The target is large ribosomal subunit protein mL53 from Dothideomycetes.

Target sequence: MRSIAPTSCRRLACLPSSSSSQHPLLPAIMITRFLTDVRVTFNPFSLRSKPARLFLSLIPPNARSDGMKIESKMLPRTSKEPASLALKFKDGKEMNLNLDKMRIPEVMEEVDRHSRQLARKEELNGN

Starting minibinder sequence: SDEVIKIPNKVLKELLKGGLKDEKTFKEAKKEIEKIFKEKLSDDDAKWVMKNFITVYRAEFGLPN

This is the structural model for those sequences.
Amino acid sequence: MRSIAPTSCRRLACLPSSSSSQHPLLPAIMITRFLTDVRVTFNPFSLRSKPARLFLSLIPPNARSDGMKIESKMLPRTSKEPASLALKFKDGKEMNLNLDKMRIPEVMEEVDRHSRQLARKEELNGN
Amino acid sequence: SDEVIKIPNKVLKELLKGGLKDEKTFKEAKKEIEKIFKEKLSDDDAKWVMKNFITVYRAEFGLPN
């Protein structure tokens, strides 16, 4: 019986490499810790509700305990209003995305882009 | 713009417990949804809508998937 300490768990992921340029499907984890408000508006009868549902499924359950407010607004079946996602970040930035024109990986990238900027600022400030 | 439709949390909680597999829970939830939206639904449409409501309920209350 021989087991080696798993201190190199991060190597098993094999995803941090910059040469890995093909990510047609983004990972299941989105950076959510900088979001304070999430409002999703969509038609629950439409197949176009899938991006909204996927976005909500990507939010970890502990995000609420971190102070995130999540609100959903469901439109009637006959509504022509496009699905939308309204986000507010801890720095006060507000982001409105049209989910009818975006796929879930594109939504995740927009959220992650700003979240990474905030993470960088937080790290530089030290505290 | 604030015209939204809400399903009672009691109905969603029962759906979460029994899931879409429990025929009695499904039919009761389907009736409530048809009443709220004022239209009749096929079983397939009702299942699709219920998945959306369950996902929203989990997200809003911080419940695991």

All structures and binding outcomes described here are computed predictions, not measurements.

The first mutant changes binder phenylalanine 37 to tyrosine, and it scores above the starting design. This position lies in helix 2, where the phenylalanine rests against target Phe45. Tyrosine keeps that contact and, being longer by a hydroxyl group, also reaches target Pro76, although this comparison alone cannot show whether the extra contact causes the gain. The mutation is kept, and the mutant becomes the parent, the design on which further mutants are built and against which they are compared.

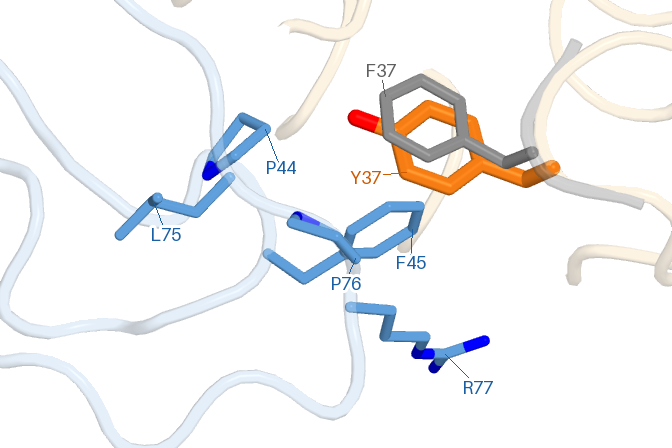
Binder phenylalanine 37 to tyrosine, with the old side chain in gray, the new one in orange and target residues, including Phe45, Pro76 and Arg77, in blue. Dashes in these pictures mark polar contacts in a single prediction; the description keeps to bonds found in a majority of the models.

Changing binder isoleucine 5 to valine leaves predicted binding about the same. Ile5, in the N-terminal loop, forms a main-chain hydrogen bond with the backbone of target Met74 and lays its side chain against target Met74 and Pro76. Valine, one carbon smaller, gives up the side-chain contacts but retains the hydrogen bond, which may be enough to hold the loop in this parent. Ile5 stays.

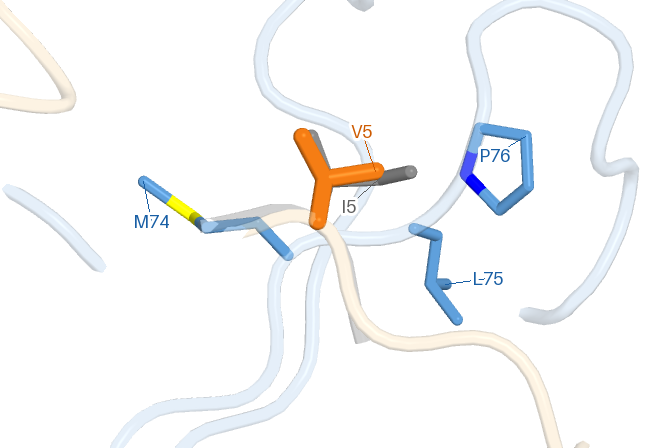
Binder isoleucine 5 to valine, beside target Met74, Leu75 and Pro76.

At the neighboring binder position, valine 4 to proline scores level with the parent. Both side chains lie against target Lys73. Proline restricts the backbone and removes an amide hydrogen, but the loop appears to accommodate this without benefiting from it. The mutation is not carried forward.

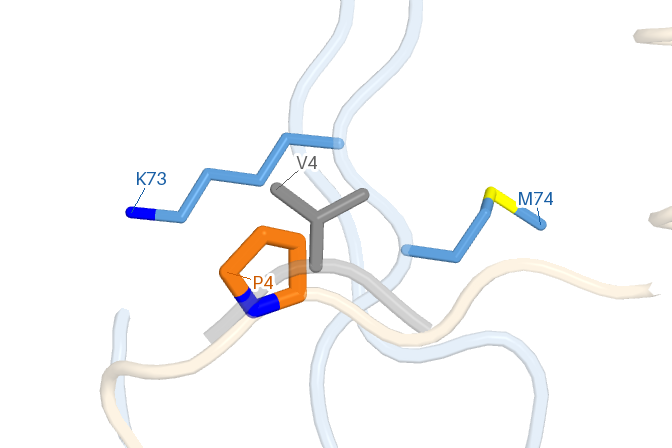
Binder valine 4 to proline, with target Lys73 and Met74.

Predicted affinity is higher when binder phenylalanine 61 is changed to asparagine. This helix 3 residue only grazes target Arg64, both before and after the mutation, so the contacts do not explain the result. One possibility is that a small polar amide suits the margin of the interface better than a large hydrophobic ring with little of the target to cover it. Asn61 joins Tyr37 in the parent.

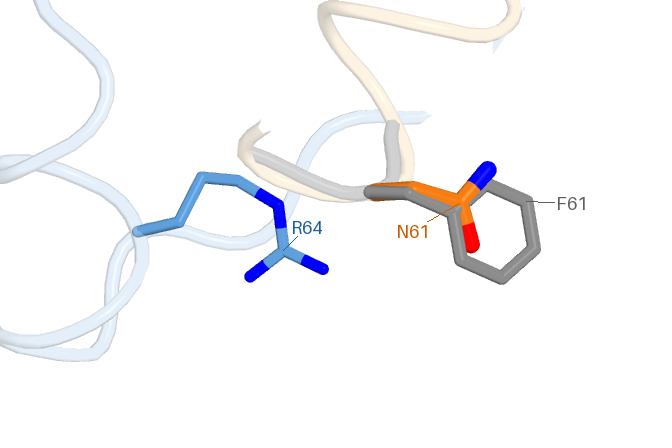
Binder phenylalanine 61 to asparagine, near target Arg64.

Leucine 63 to phenylalanine, in the binder's C-terminal loop, is neither favored nor disfavored by the calculation. Leucine makes only glancing contact with target Pro61, and the larger aromatic ring does no more. The added hydrophobic surface apparently finds no partner, and the parent keeps Leu63.

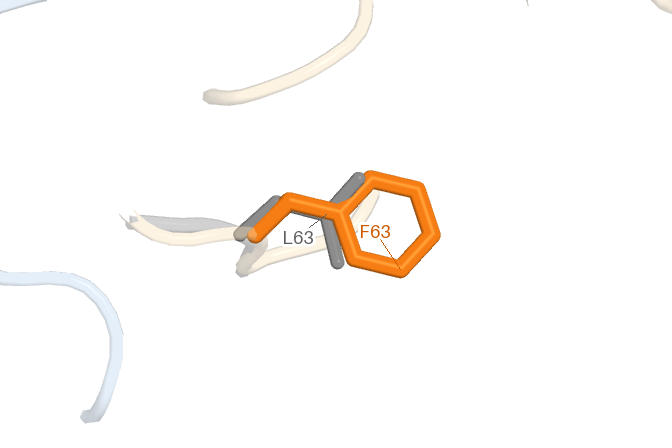
Binder leucine 63 to phenylalanine, with no target residue near enough to be drawn.

Mutating binder asparagine 52 to aspartate reduces predicted binding. From helix 3, Asn52 sits against target Phe42 and Pro44 and forms hydrogen bonds with the target's Pro44 backbone, Ser49 and Arg53. Aspartate preserves the packing and meets target Arg53 in a salt bridge, but the bonds to Pro44 and Ser49 disappear. Nearby, binder Trp48 loses its hydrogen bond to the backbone of target Ser46, and binder Phe53 loses contact with target Pro44. An amide can both donate and accept hydrogen bonds, whereas a carboxylate can only accept them, so the new charge pair probably fails to make up for the disrupted network. Asn52 is retained.

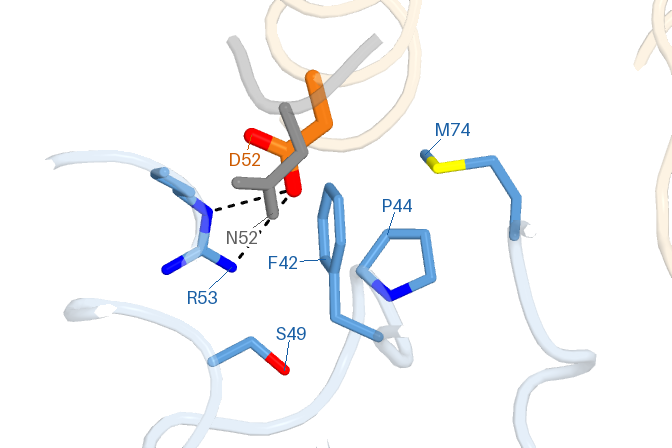
Binder asparagine 52 to aspartate, among target Phe42, Pro44, Ser49 and Arg53.

The mutant carrying binder alanine 59 to lysine scores far below the parent. Ala59, also in helix 3, fits against target Leu56 and Ile70, and its backbone forms a hydrogen bond with target Arg64. Lysine still contacts both hydrophobic residues, but the bond to Arg64 is replaced by one to the backbone of target Ile59. The likely difficulty is that a long, charged side chain has to occupy a nonpolar site suited to a methyl group. The mutation is discarded.

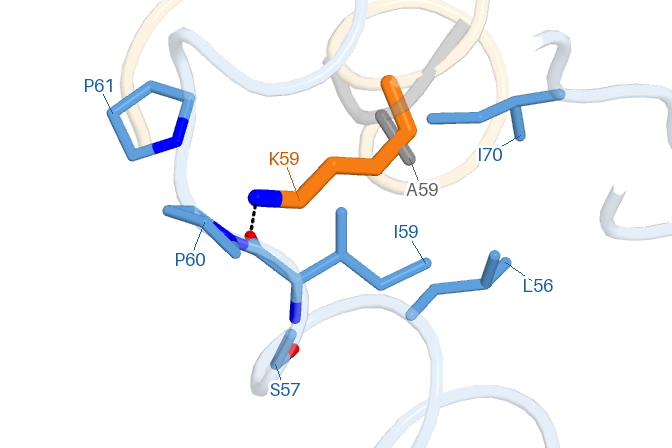
Binder alanine 59 to lysine, with target Leu56, Ser57, Ile59 and Ile70.

One residue further along the binder helix, glutamate 60 to methionine is disfavored by the calculation. The glutamate hydrogen-bonds to both the backbone and the side chain of target Ser72. Methionine maintains the position's contact with target Ile70 and its main-chain bond to target Arg64, but forms neither bond to Ser72. A thioether is a much weaker acceptor than a carboxylate, which suggests that this site needs polar anchoring more than added hydrophobicity. The parent keeps Glu60.

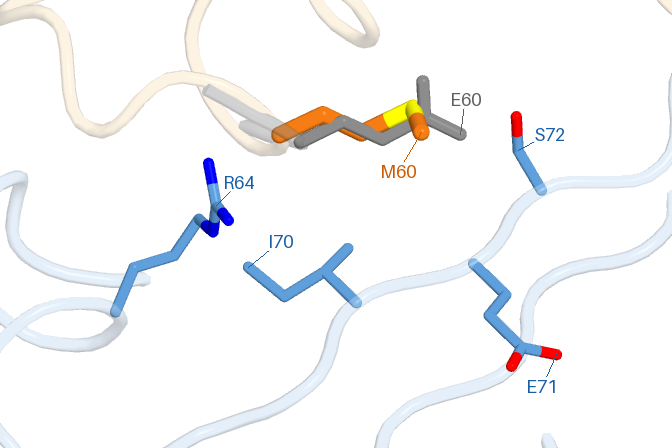
Binder glutamate 60 to methionine, facing target Arg64, Ile70, Glu71 and Ser72.

Back in binder helix 2, changing tyrosine 37 to leucine improves predicted binding. In the current parent, the tyrosine touches target Phe45 and Arg77, while leucine touches only Phe45. The surroundings also shift: binder Ile5 gains contacts with target Pro44, Phe45 and Leu75, binder Glu39 stops packing against target Arg77, and binder Leu41 parts from target Phe45. The smaller side chain may leave room for Ile5 to settle into this hydrophobic patch. Leu37 replaces Tyr37 in the parent.

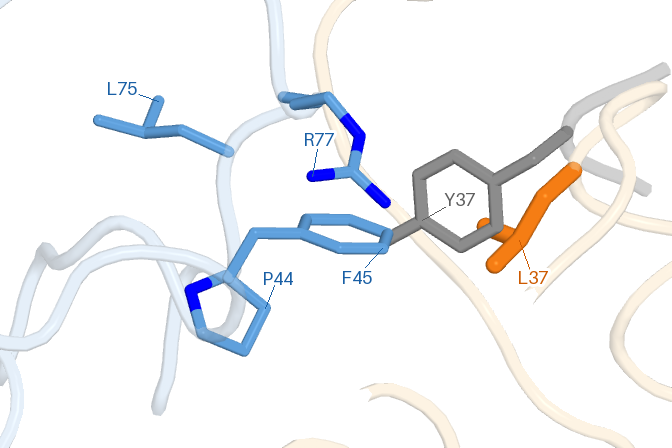
Binder tyrosine 37 to leucine, with target Pro44, Phe45, Leu75 and Arg77.

Asparagine 65 to glutamine, at the binder's C terminus, is favored by the calculation. Asparagine lies against target Ser57 and forms a hydrogen bond to its backbone. Glutamine, which carries the same amide one methylene further out, stays in contact with Ser57 but lacks that bond. Nothing in these contacts accounts for the improvement. Gln65 is carried forward.

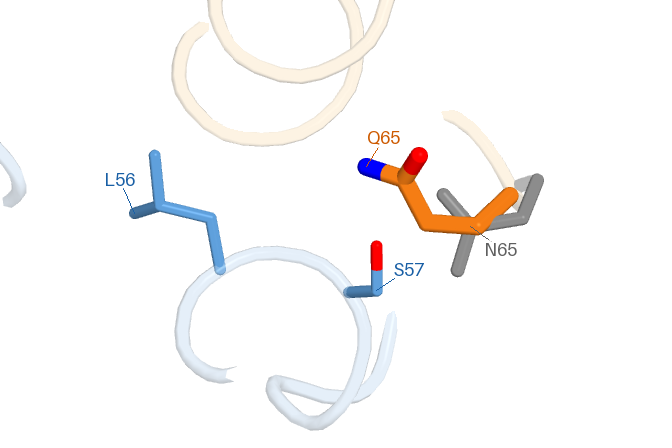
Binder asparagine 65 to glutamine, next to target Leu56 and Ser57.

With binder valine 56 changed to isoleucine, predicted affinity is much lower. Val56 projects from helix 3 toward target Phe42, Ser72 and Met74, and isoleucine meets the same residues, so no lost contact explains the drop. Both side chains are hydrophobic and beta-branched, which leaves size as the probable cause: valine may already fill the space, with no room for another carbon. Val56 remains in place.

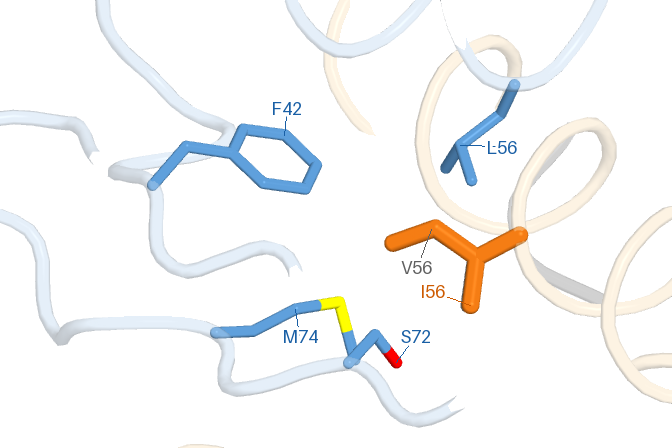
Binder valine 56 to isoleucine, among target Phe42, Leu56, Ser72 and Met74.

Reverting binder leucine 37 to tyrosine, now with Gln65 present, gives a mutant that scores below the parent. Tyrosine reaches target Pro76 and Arg77 in addition to Phe45, and contacts return between binder Leu41 and target Phe45 and between binder Glu60 and target Ile70. Binder Ile5, however, loses its hold on target Pro44, Phe45 and Leu75. This mirrors the earlier exchange and supports the inference that seating Ile5 matters more than the contacts tyrosine adds. The parent keeps Leu37.

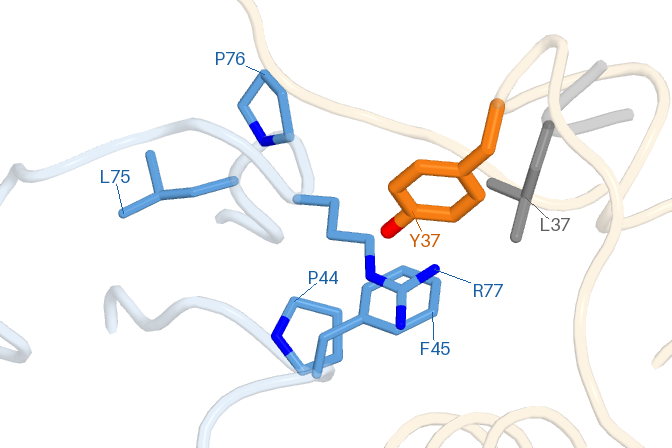
Binder leucine 37 to tyrosine, with target Pro44, Phe45, Leu75, Pro76 and Arg77.

Predicted binding is essentially unchanged by binder proline 64 to alanine. The proline, in the C-terminal loop, leans on target Pro61, whereas alanine scarcely reaches it. Neither this contact nor the rigidity of the proline ring seems to contribute much, and the mutation is not adopted.

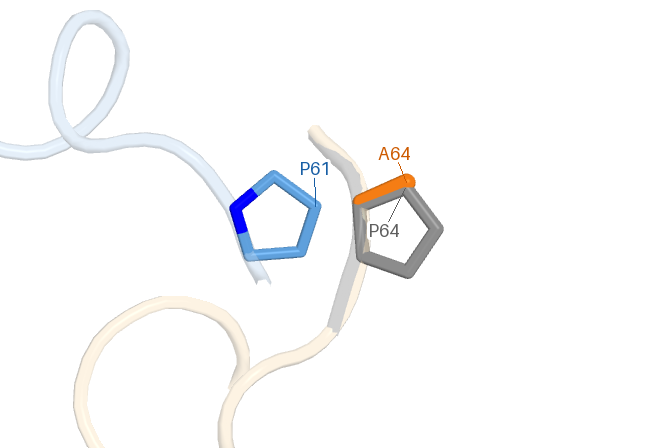
Binder proline 64 to alanine, beside target Pro61.

Changing binder isoleucine 5 to tyrosine lowers predicted affinity. In this parent, Ile5 is nestled among target Pro44, Phe45, Met74, Leu75 and Pro76. Tyrosine retains the main-chain hydrogen bond with Met74, but its side chain meets only Phe45. In addition, binder Trp48 loses its hydrogen bond to the backbone of target Pro44, and binder Val56 loses contact with target Ser72. The long, flat ring probably cannot follow a surface that fits a compact, branched side chain. Ile5 is retained.

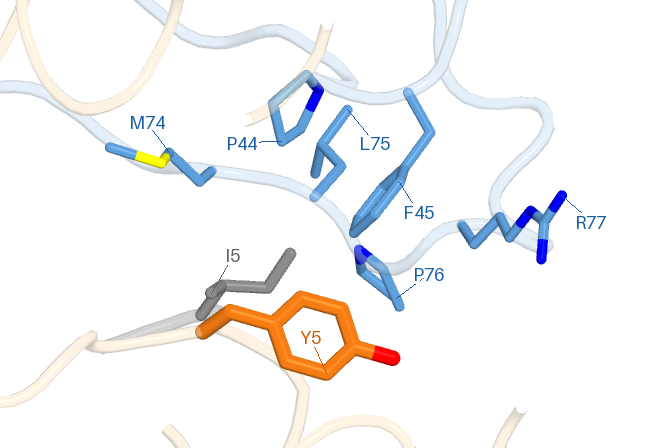
Binder isoleucine 5 to tyrosine, with target Pro44, Phe45, Met74, Leu75 and Pro76.

Binder leucine 63 to valine scores about the same as the parent. Like leucine, valine merely brushes target Pro61. Since neither a larger nor a smaller hydrophobic residue shifts the prediction, this loop position appears to be peripheral, and Leu63 stays.

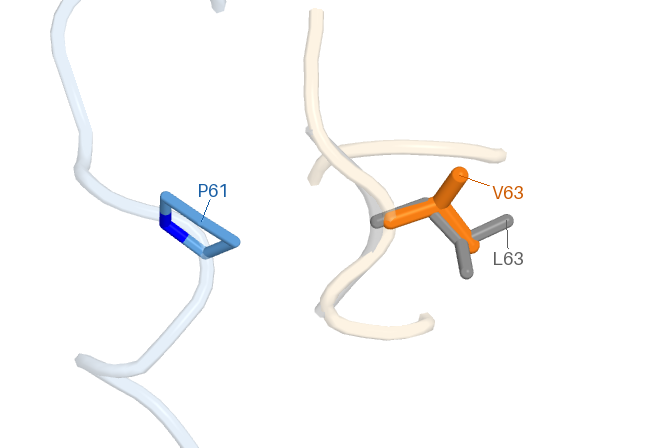
Binder leucine 63 to valine, near target Pro61.

Glutamate 39 to valine, in the loop between binder helices 2 and 3, improves predicted binding. The glutamate forms a salt bridge with target Arg77, a residue that valine hardly contacts. In the mutant, Arg77 instead gains a hydrogen bond to the backbone of binder Lys40, and binder Leu41 returns to target Phe45. There are apparent costs as well: binder Ile5 loses target Leu75, binder Trp48 loses its contact with target Phe45 and its bond to the target Pro44 backbone, and binder Asp2 approaches the like-charged target Glu81. A better-seated loop may outweigh these, but such mixed changes give no clear explanation. Val39 is kept.

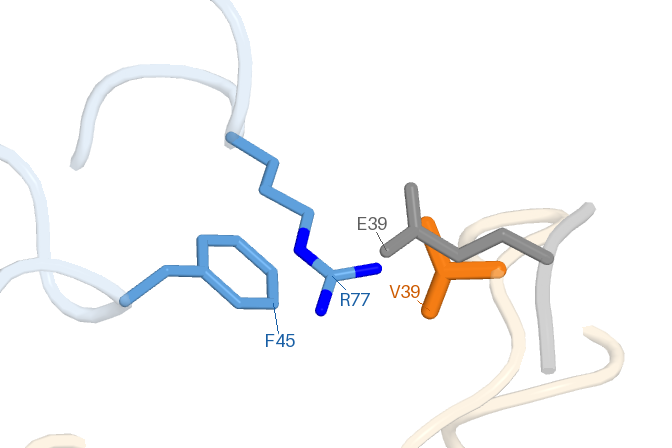
Binder glutamate 39 to valine, with target Phe45 and Arg77.

This mutant is the best design overall. It scores far above the starting design, and its interface is predicted with confidence. Its net mutations are phenylalanine 37 to leucine, glutamate 39 to valine, phenylalanine 61 to asparagine and asparagine 65 to glutamine.

Final minibinder sequence: SDEVIKIPNKVLKELLKGGLKDEKTFKEAKKEIEKILKVKLSDDDAKWVMKNFITVYRAENGLPQ

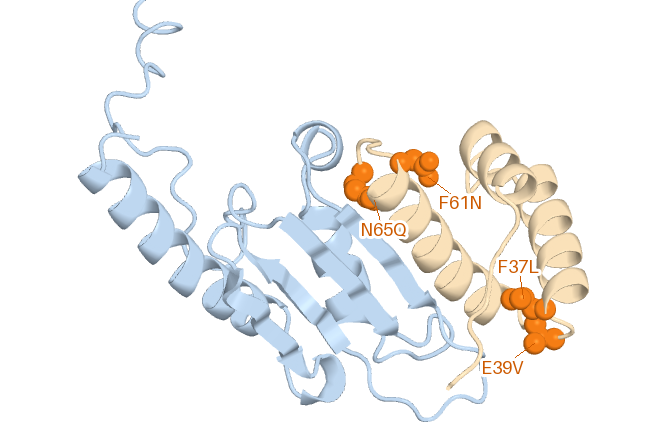
The whole final complex, with the target in pale blue, the binder in pale orange and the side chains that differ from the starting design as orange spheres.

Taken together, the predictions favor a binder whose helix 3 matches the target closely in size and hydrogen bonding. Binder position 52 calls for a neutral amide that can engage target Pro44, Ser49 and Arg53, and position 60 for a carboxylate directed at target Ser72. Between them, small nonpolar residues are preferred: valine at 56 against target Phe42 and Met74, and alanine at 59 against target Leu56. Binder Asp45, Trp48, Val49, Phe53 and Thr55 also line the modelled interface, although no mutant tests them. At the target patch formed by Pro44, Phe45, Met74 and Pro76, the favored arrangement is a branched aliphatic residue at binder position 5, bonded through its backbone to target Met74, with leucine at binder position 37 apparently leaving it room.

Around this core, the calculation prefers binder Val39, Asn61 and Gln65, for reasons the contacts leave uncertain, and is indifferent to the mutations tried at positions 4, 63 and 64. Above all, the predictions argue against extra bulk at binder position 56 and a long, charged residue at 59. They also disfavor tyrosine at 5, an aromatic ring in place of leucine at 37, and trading the hydrogen bonds at 52 and 60 for a salt bridge or a hydrophobic side chain.